The target was a TonB C-terminal domain-containing protein from the Telluria group, possibly a single domain of it: MMFRFDLRLLGIALLCGSFAGRTAFAQEAEHPTHQADRSARVNLPGCARPQYPRSALLLEAEGTVTLSYLIGADGTVKESRVFRSSGNAELDEAARIALAKCRFDPAVVDGQPVEAWTKMQYLWKLDARPMYSF

The starting design was a 71-residue minibinder: QNEIRTFYLEITVTNEETGETTIVYVKVNARKLPDGGVEFSIEQDLQVGDLEVEPEDFVEPIRKFLLELLQ

Predicted starting complex, target first:
Amino acid sequence: MMFRFDLRLLGIALLCGSFAGRTAFAQEAEHPTHQADRSARVNLPGCARPQYPRSALLLEAEGTVTLSYLIGADGTVKESRVFRSSGNAELDEAARIALAKCRFDPAVVDGQPVEAWTKMQYLWKLDARPMYSF
Amino acid sequence: QNEIRTFYLEITVTNEETGETTIVYVKVNARKLPDGGVEFSIEQDLQVGDLEVEPEDFVEPIRKFLLELLQ
Repeated sequence: MMFRFDLRLLGIALLCGSFAGRTAFAQEAEHPTHQADRSARVNLPGCARPQYPRSALLLEAEGTVTLSYLIGADGTVKESRVFRSSGNAELDEAARIALAKCRFDPAVVDGQPVEAWTKMQYLWKLDARPMYSF
Repeated sequence: QNEIRTFYLEITVTNEETGETTIVYVKVNARKLPDGGVEFSIEQDLQVGDLEVEPEDFVEPIRKFLLELLQ
């Protein structure tokens, strides 16, 4: 399967102990004016990482959960569902609750924010995070 | 001086056979190594859309992007 990847930098944050945070982060406040139609977006800095439920951790359960969120025109989650289970109900529920707390930008149709369903996928994985070098 | 830099990236992934897309939002932490190299990790990723993409599939695009950005 062939994929094309188009990357865009959303922001940079520097963690420097000697300076105030105002110098390390260029805030890109995307304000949707004159914007074409688009689906809802997640604001990743506004998302807490879901915590591994203890029982699922002990069972070494892993998998991808697909969630459906109804994102209101105000960017709040109005309804949430598990669209496709990871194979473990506790993993599914933990992701559903945690990711519902993310900040969202609503979908836009004809220049107006609208309520719309959005799918999100989250991979529950136990392996240590790989480090990459270049 | 040897500070951790955090990059927030939006990756639009297109299946070239179907035209189907998914947007992957990633938080990448990078730092310079004592020997002059750079290392990075993907701290968090979220995928929005119907196309499922493995993290291993977007590591190389991130590497290329960081190489251009930090040069």

The site consisted mainly of target strands. The binder's first strand paired with the target's N-terminal segment, from M2 to A13. Its third strand paired with the target around Q121 and Y132 to F134, passing a hydrophobic patch formed by target V42, L44, L99, M120 and Y122. The binder's helix lay against target F5, L7, L9 and F134.

Every structure and binding outcome described here was computed, and nothing was measured. Each variant carried two swaps in the binder and was compared with the parent, the best design up to that point.

With L46F and E56K, predicted affinity fell sharply. L46, on the third strand, had sat in the target's hydrophobic patch, while E56, on the helix, only grazed target K125. No reliable pose emerged. A rigid ring may have crowded the patch, or the new lysine may have repelled the target's.

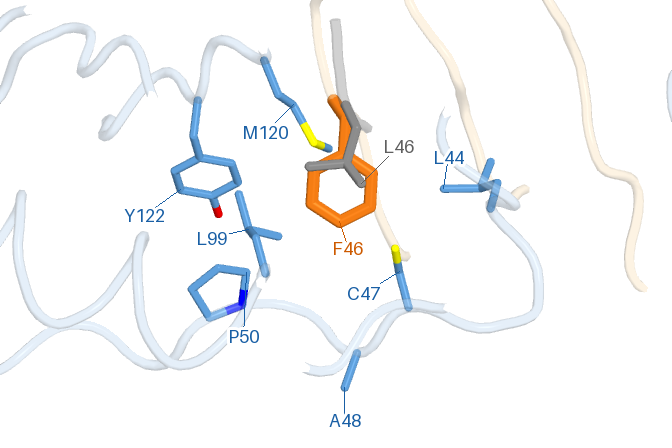
L46F beside target L44, L99, M120 and Y122, with the old side chain gray, the new one orange and target residues blue. The close-ups each come from a single predicted structure, whose polar contacts are dashed; the description keeps to bonds found in a majority of the models.

E16Y with L46Y was strongly disfavored by the calculation. Loop residue E16 had paired with the backbone of target M2 and rested against M2 and R4. Again the complex could not be modelled with confidence. A second aromatic at position 46 added to the suspicion of crowding, although neither swap was tested alone.

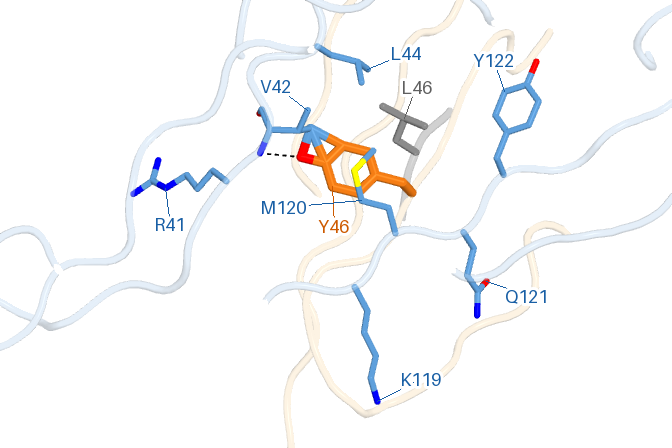
L46Y with target V42, L44, M120 and Y122.

Predicted affinity was lower with the helix swaps F65M and L66F. F65 had covered target L7 and L9, but methionine reached only L7. F66 touched target F134, as leucine had. The flexible methionine was probably a poorer cover for the leucines than a broad ring.

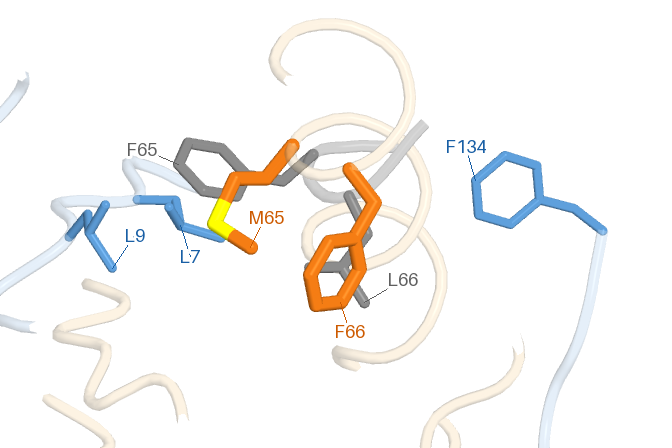
F65M and L66F with target L7, L9 and F134.

F7Y with V48Y was favored by the calculation and became the parent. On the first strand, Y7 kept phenylalanine's contacts with target L9 and I12. On the third, V48 had touched only target V42, whereas Y48 also reached R41, K119 and M120 and hydrogen-bonded to the V42 backbone. Tyrosine's length and polar tip plausibly suited this partly polar surface, even though binder G49 lost its backbone pairing with target K119.

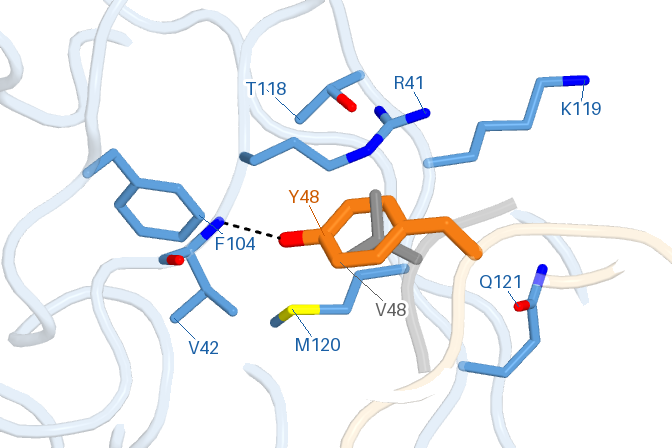
V48Y with target R41, V42, K119 and M120.

The variant carrying E10R and V13N had much lower predicted affinity. Both swaps lay on the first strand, where E10 had formed a salt bridge with target R8 and V13 had nestled against target F3 and F5. No dependable pose was found. Like charges facing each other, or a polar amide among aromatic rings, could each account for this.

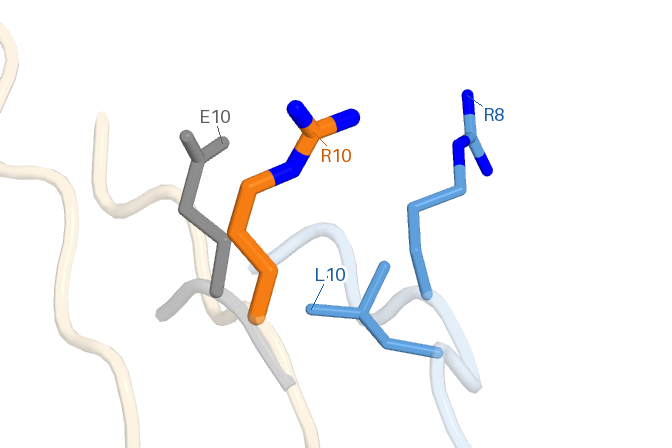
E10R with target R8 and L10.

E16P with I42M brought a steep fall in predicted affinity and left the pose uncertain. In this parent, E16 paired with the backbone of target M2 and formed a salt bridge with R4. Proline has neither the charge nor the backbone NH for such bonds. I42 had offered a backbone hydrogen bond to target R129, and methionine's effect there was unclear.

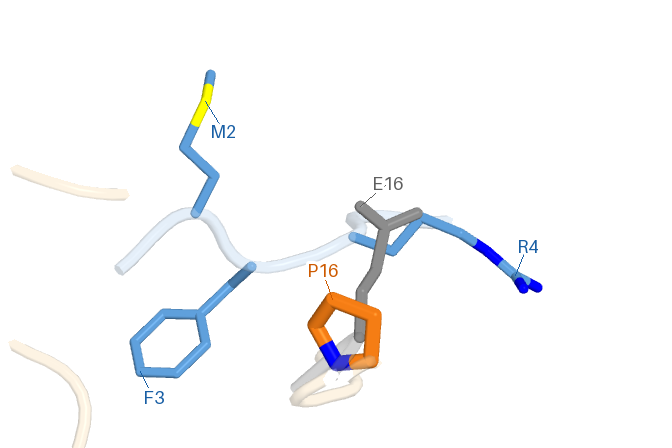
E16P with target M2, F3 and R4.

For S41D and L67E, predicted affinity rose, and both swaps were carried forward. S41, on the third strand, had touched target M131. Aspartate kept that contact and added a salt bridge to target R129, which binder E43 now also touched. L67 had no steady contact in the parent, and E67 merely brushed target F134. Charge pairing with the arginine was the likelier source of the gain.

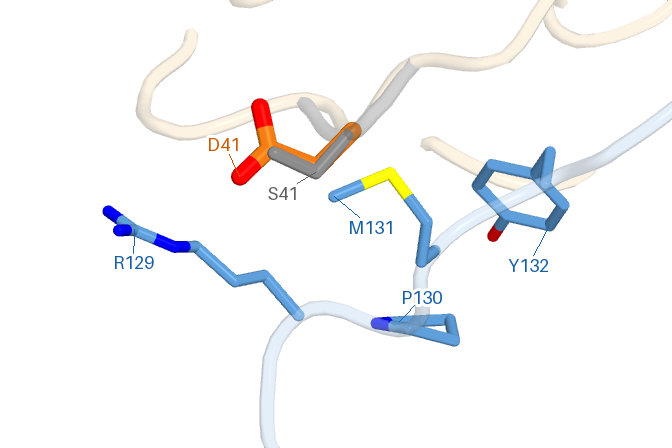
S41D with target R129, P130 and M131.

The calculation disfavored T14I with E39F. I14 retained the backbone pairing with target R4 and leaned against that residue. E39 had touched target M131 and hydrogen-bonded to S133, but in a shifted pose F39 lay against target L44, C47, P50, L99 and Y122. Binder Y8 lost target L44 and P45. The new hydrophobic contacts apparently did not repay the rearrangement.

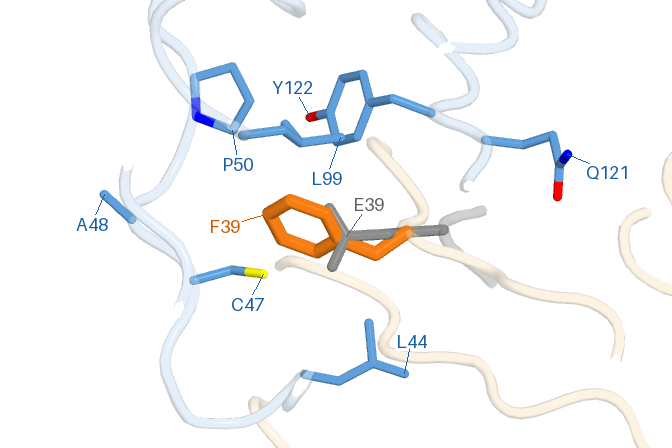
E39F with target L44, P50, L99 and Y122, the old binder laid onto the new pose.

Predicted affinity dropped far below the parent's with E10G and L69I, and no credible pose remained. Glycine removed the salt bridge to target R8 and the side chain lying over L10, and it generally destabilizes strands. L69 had touched target L9 from the helix, where a β-branched isoleucine tends to fit less well. Either swap could have contributed.

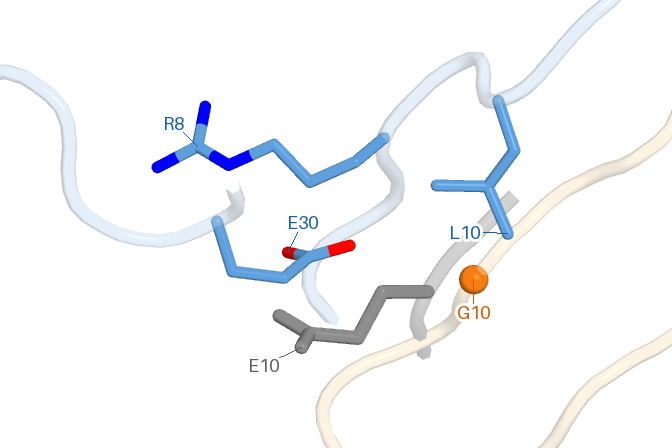
E10G with target R8 and L10.

E17P with E43Y was also heavily disfavored by the calculation. Loop position 17 remained marginal, grazing target M2 instead of M1. Y43 touched target R129, as glutamate had, and added P130, while binder Y8 lost target L44 and P45. Removing an acid beside the arginine or stiffening the loop may have hurt, but the local contacts hardly explained so large a loss.

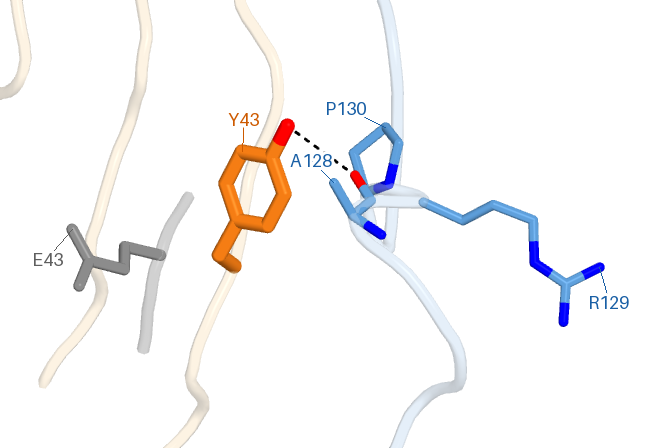
E43Y with target R129 and P130.

Combining L46M with P61H lowered predicted affinity greatly. M46 stayed in the hydrophobic patch, gaining target C47 but losing Y122. On the helix, H61 kept proline's contact with target F5 and added L7. Elsewhere, binder E39 and E43 lost their hold on target S133 and R129. Methionine may have fitted less snugly than leucine, though histidine beside nonpolar residues was also suspect.

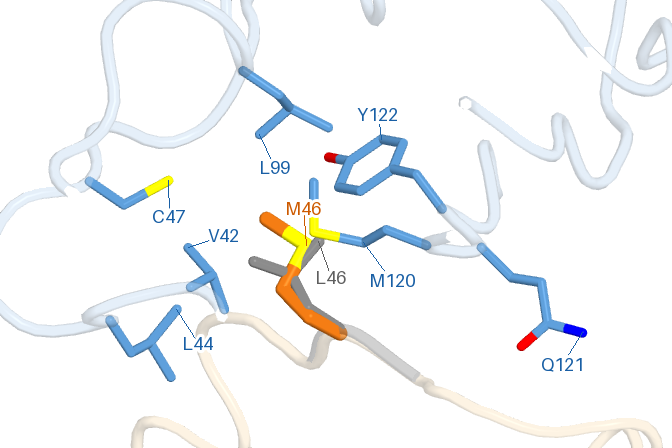
L46M with target V42, L44, C47, M120 and Y122.

Y25W and G37Y gave a variant of far lower predicted affinity. Y25, on the second strand, had rested against target L10, R41 and V42, and G37, on the third, scarcely met target F134. Both swaps added bulk, so crowding was possible, but there was no trustworthy pose in which to check.

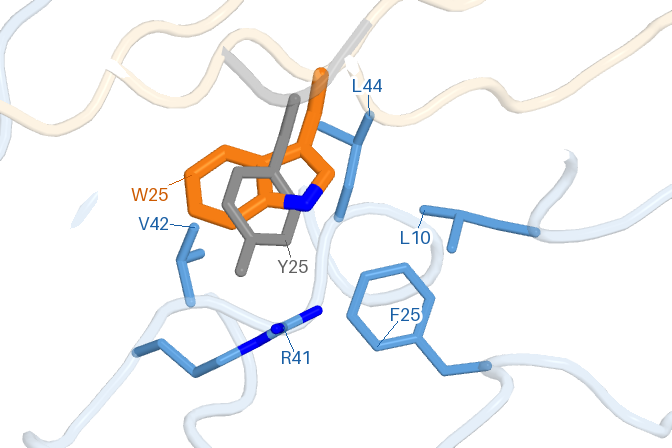
Y25W with target L10, R41 and V42.

With G49H and L69F, the fall in predicted affinity was large. G49 had hydrogen-bonded through its backbone to target Q121, which histidine only skimmed. F69 kept target L9 and added I12, while binder Q44 lost target L44 and R49. The loop may have needed glycine's conformational freedom, and the wider contact at position 69 did not rescue the variant.

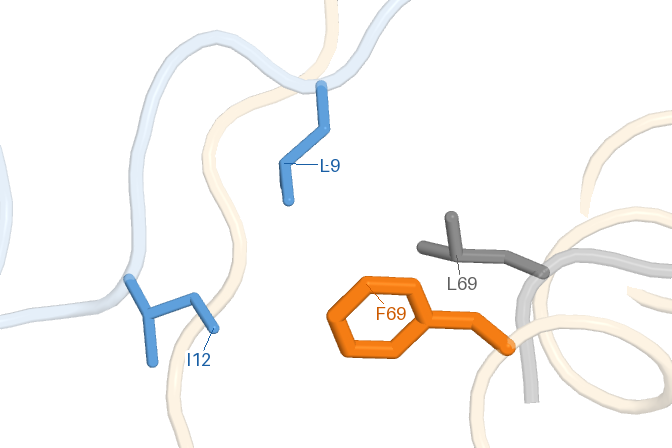
L69F with target L9 and I12.

Predicted affinity was higher with I11V and D45R, and this variant became the parent. On the first strand, the smaller V11 still touched target F5 and L7. On the third, R45 grazed target Y122 and L123, where aspartate had grazed Y122. The swapped residues' own contacts explained little, but the surrounding fit may have improved: binder Q44 hydrogen-bonded to the backbone of target R49, D50 hydrogen-bonded to target Q121, and V53 reached target F5.

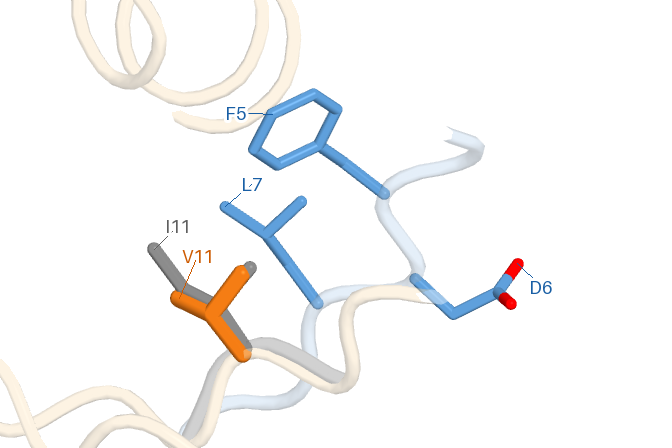
I11V with target F5, D6 and L7.

The helix swaps D57W and F65L were strongly disfavored by the calculation. D57 had hardly touched target F5, and tryptophan lay against both F3 and F5. However, binder V11 lost target F5 and V53 lost F3, suggesting that it displaced existing packing. L65 only brushed target L7, whereas phenylalanine had spanned L7, R8 and L9.

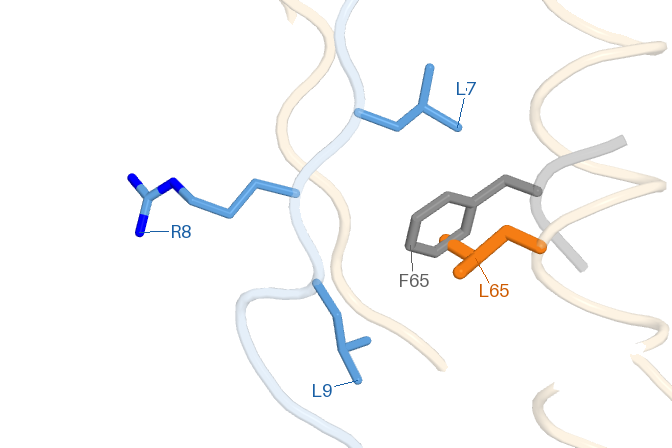
F65L with target L7, R8 and L9.

L46I with F65Y left predicted affinity essentially unchanged, and the parent was kept. I46 held target V42, L44 and M120 but lost L99 and Y122. Y65 preserved phenylalanine's contacts and added a hydrogen bond to the backbone of target L9. A compact branched residue at 46 and a ring at 65 seemed tolerable, although a loss at one could have masked a gain at the other.

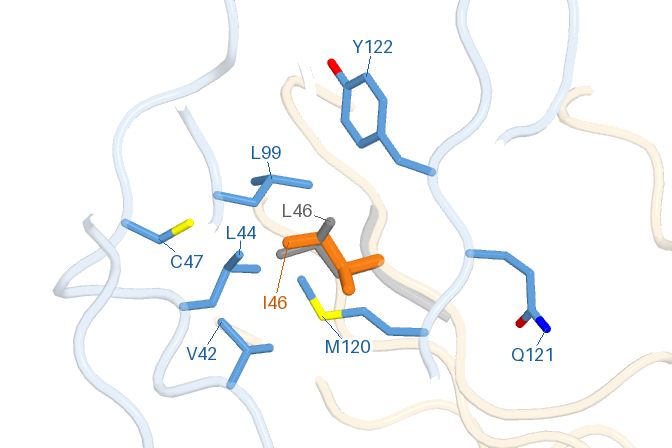
L46I with target V42, L44, L99, M120 and Y122.

Predicted affinity fell steeply with I42T and V53I, and the pose became unreliable. I42 had only grazed target R129 and Y132, so it may have mattered more to the binder's own fold. Loop residue V53 had fitted against target F3 and F5, where an extra carbon might have been too much. The contacts could not separate these possibilities.

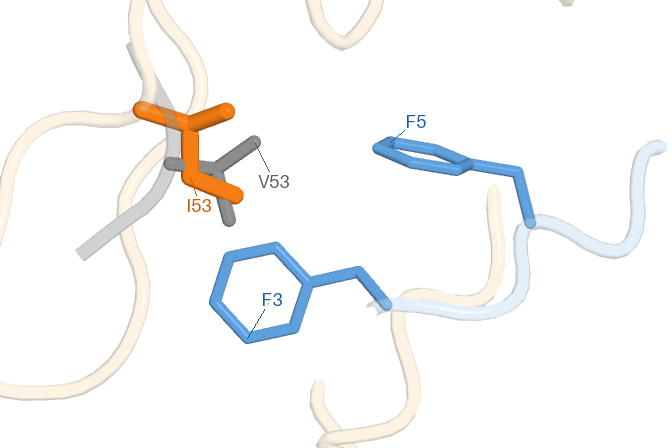
V53I with target F3 and F5, the variant laid onto the earlier design's pose.

The best design combined F7Y, I11V, S41D, D45R, V48Y and L67E. Its interface was modelled with confidence, and its predicted affinity was far higher than the starting design's: QNEIRTYYLEVTVTNEETGETTIVYVKVNARKLPDGGVEFDIEQRLQYGDLEVEPEDFVEPIRKFLEELLQ

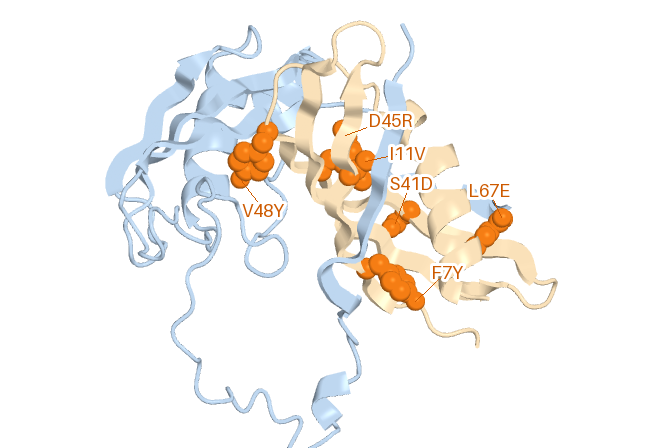
The final complex, with the target pale blue, the binder pale orange and side chains that differ from the start shown as orange spheres.

Because the swaps came in pairs, preferences at single positions remained inferences. The predictions favored a binder whose first and third strands paired with the target's backbone, with modest hydrophobic side chains at binder positions 11, 13 and 53 against target F3, F5 and L7. The target's hydrophobic patch suited leucine, or perhaps isoleucine, at binder position 46, with tyrosine at 48 reaching its polar rim. Phenylalanine or tyrosine at binder position 65 covered target L7 to L9. Acids at binder positions 10, 16, 41 and 43 complemented target R8, R4 and R129.

The calculation disfavored variants that gave up those acids, put an aromatic or methionine at binder position 46, removed the ring at 65, or replaced binder I42 or G49. Variants with new aromatics at binder positions 39, 57 and 69 also had lower predicted affinity despite added contacts, so extra bulk was best avoided where it might disturb the existing fit.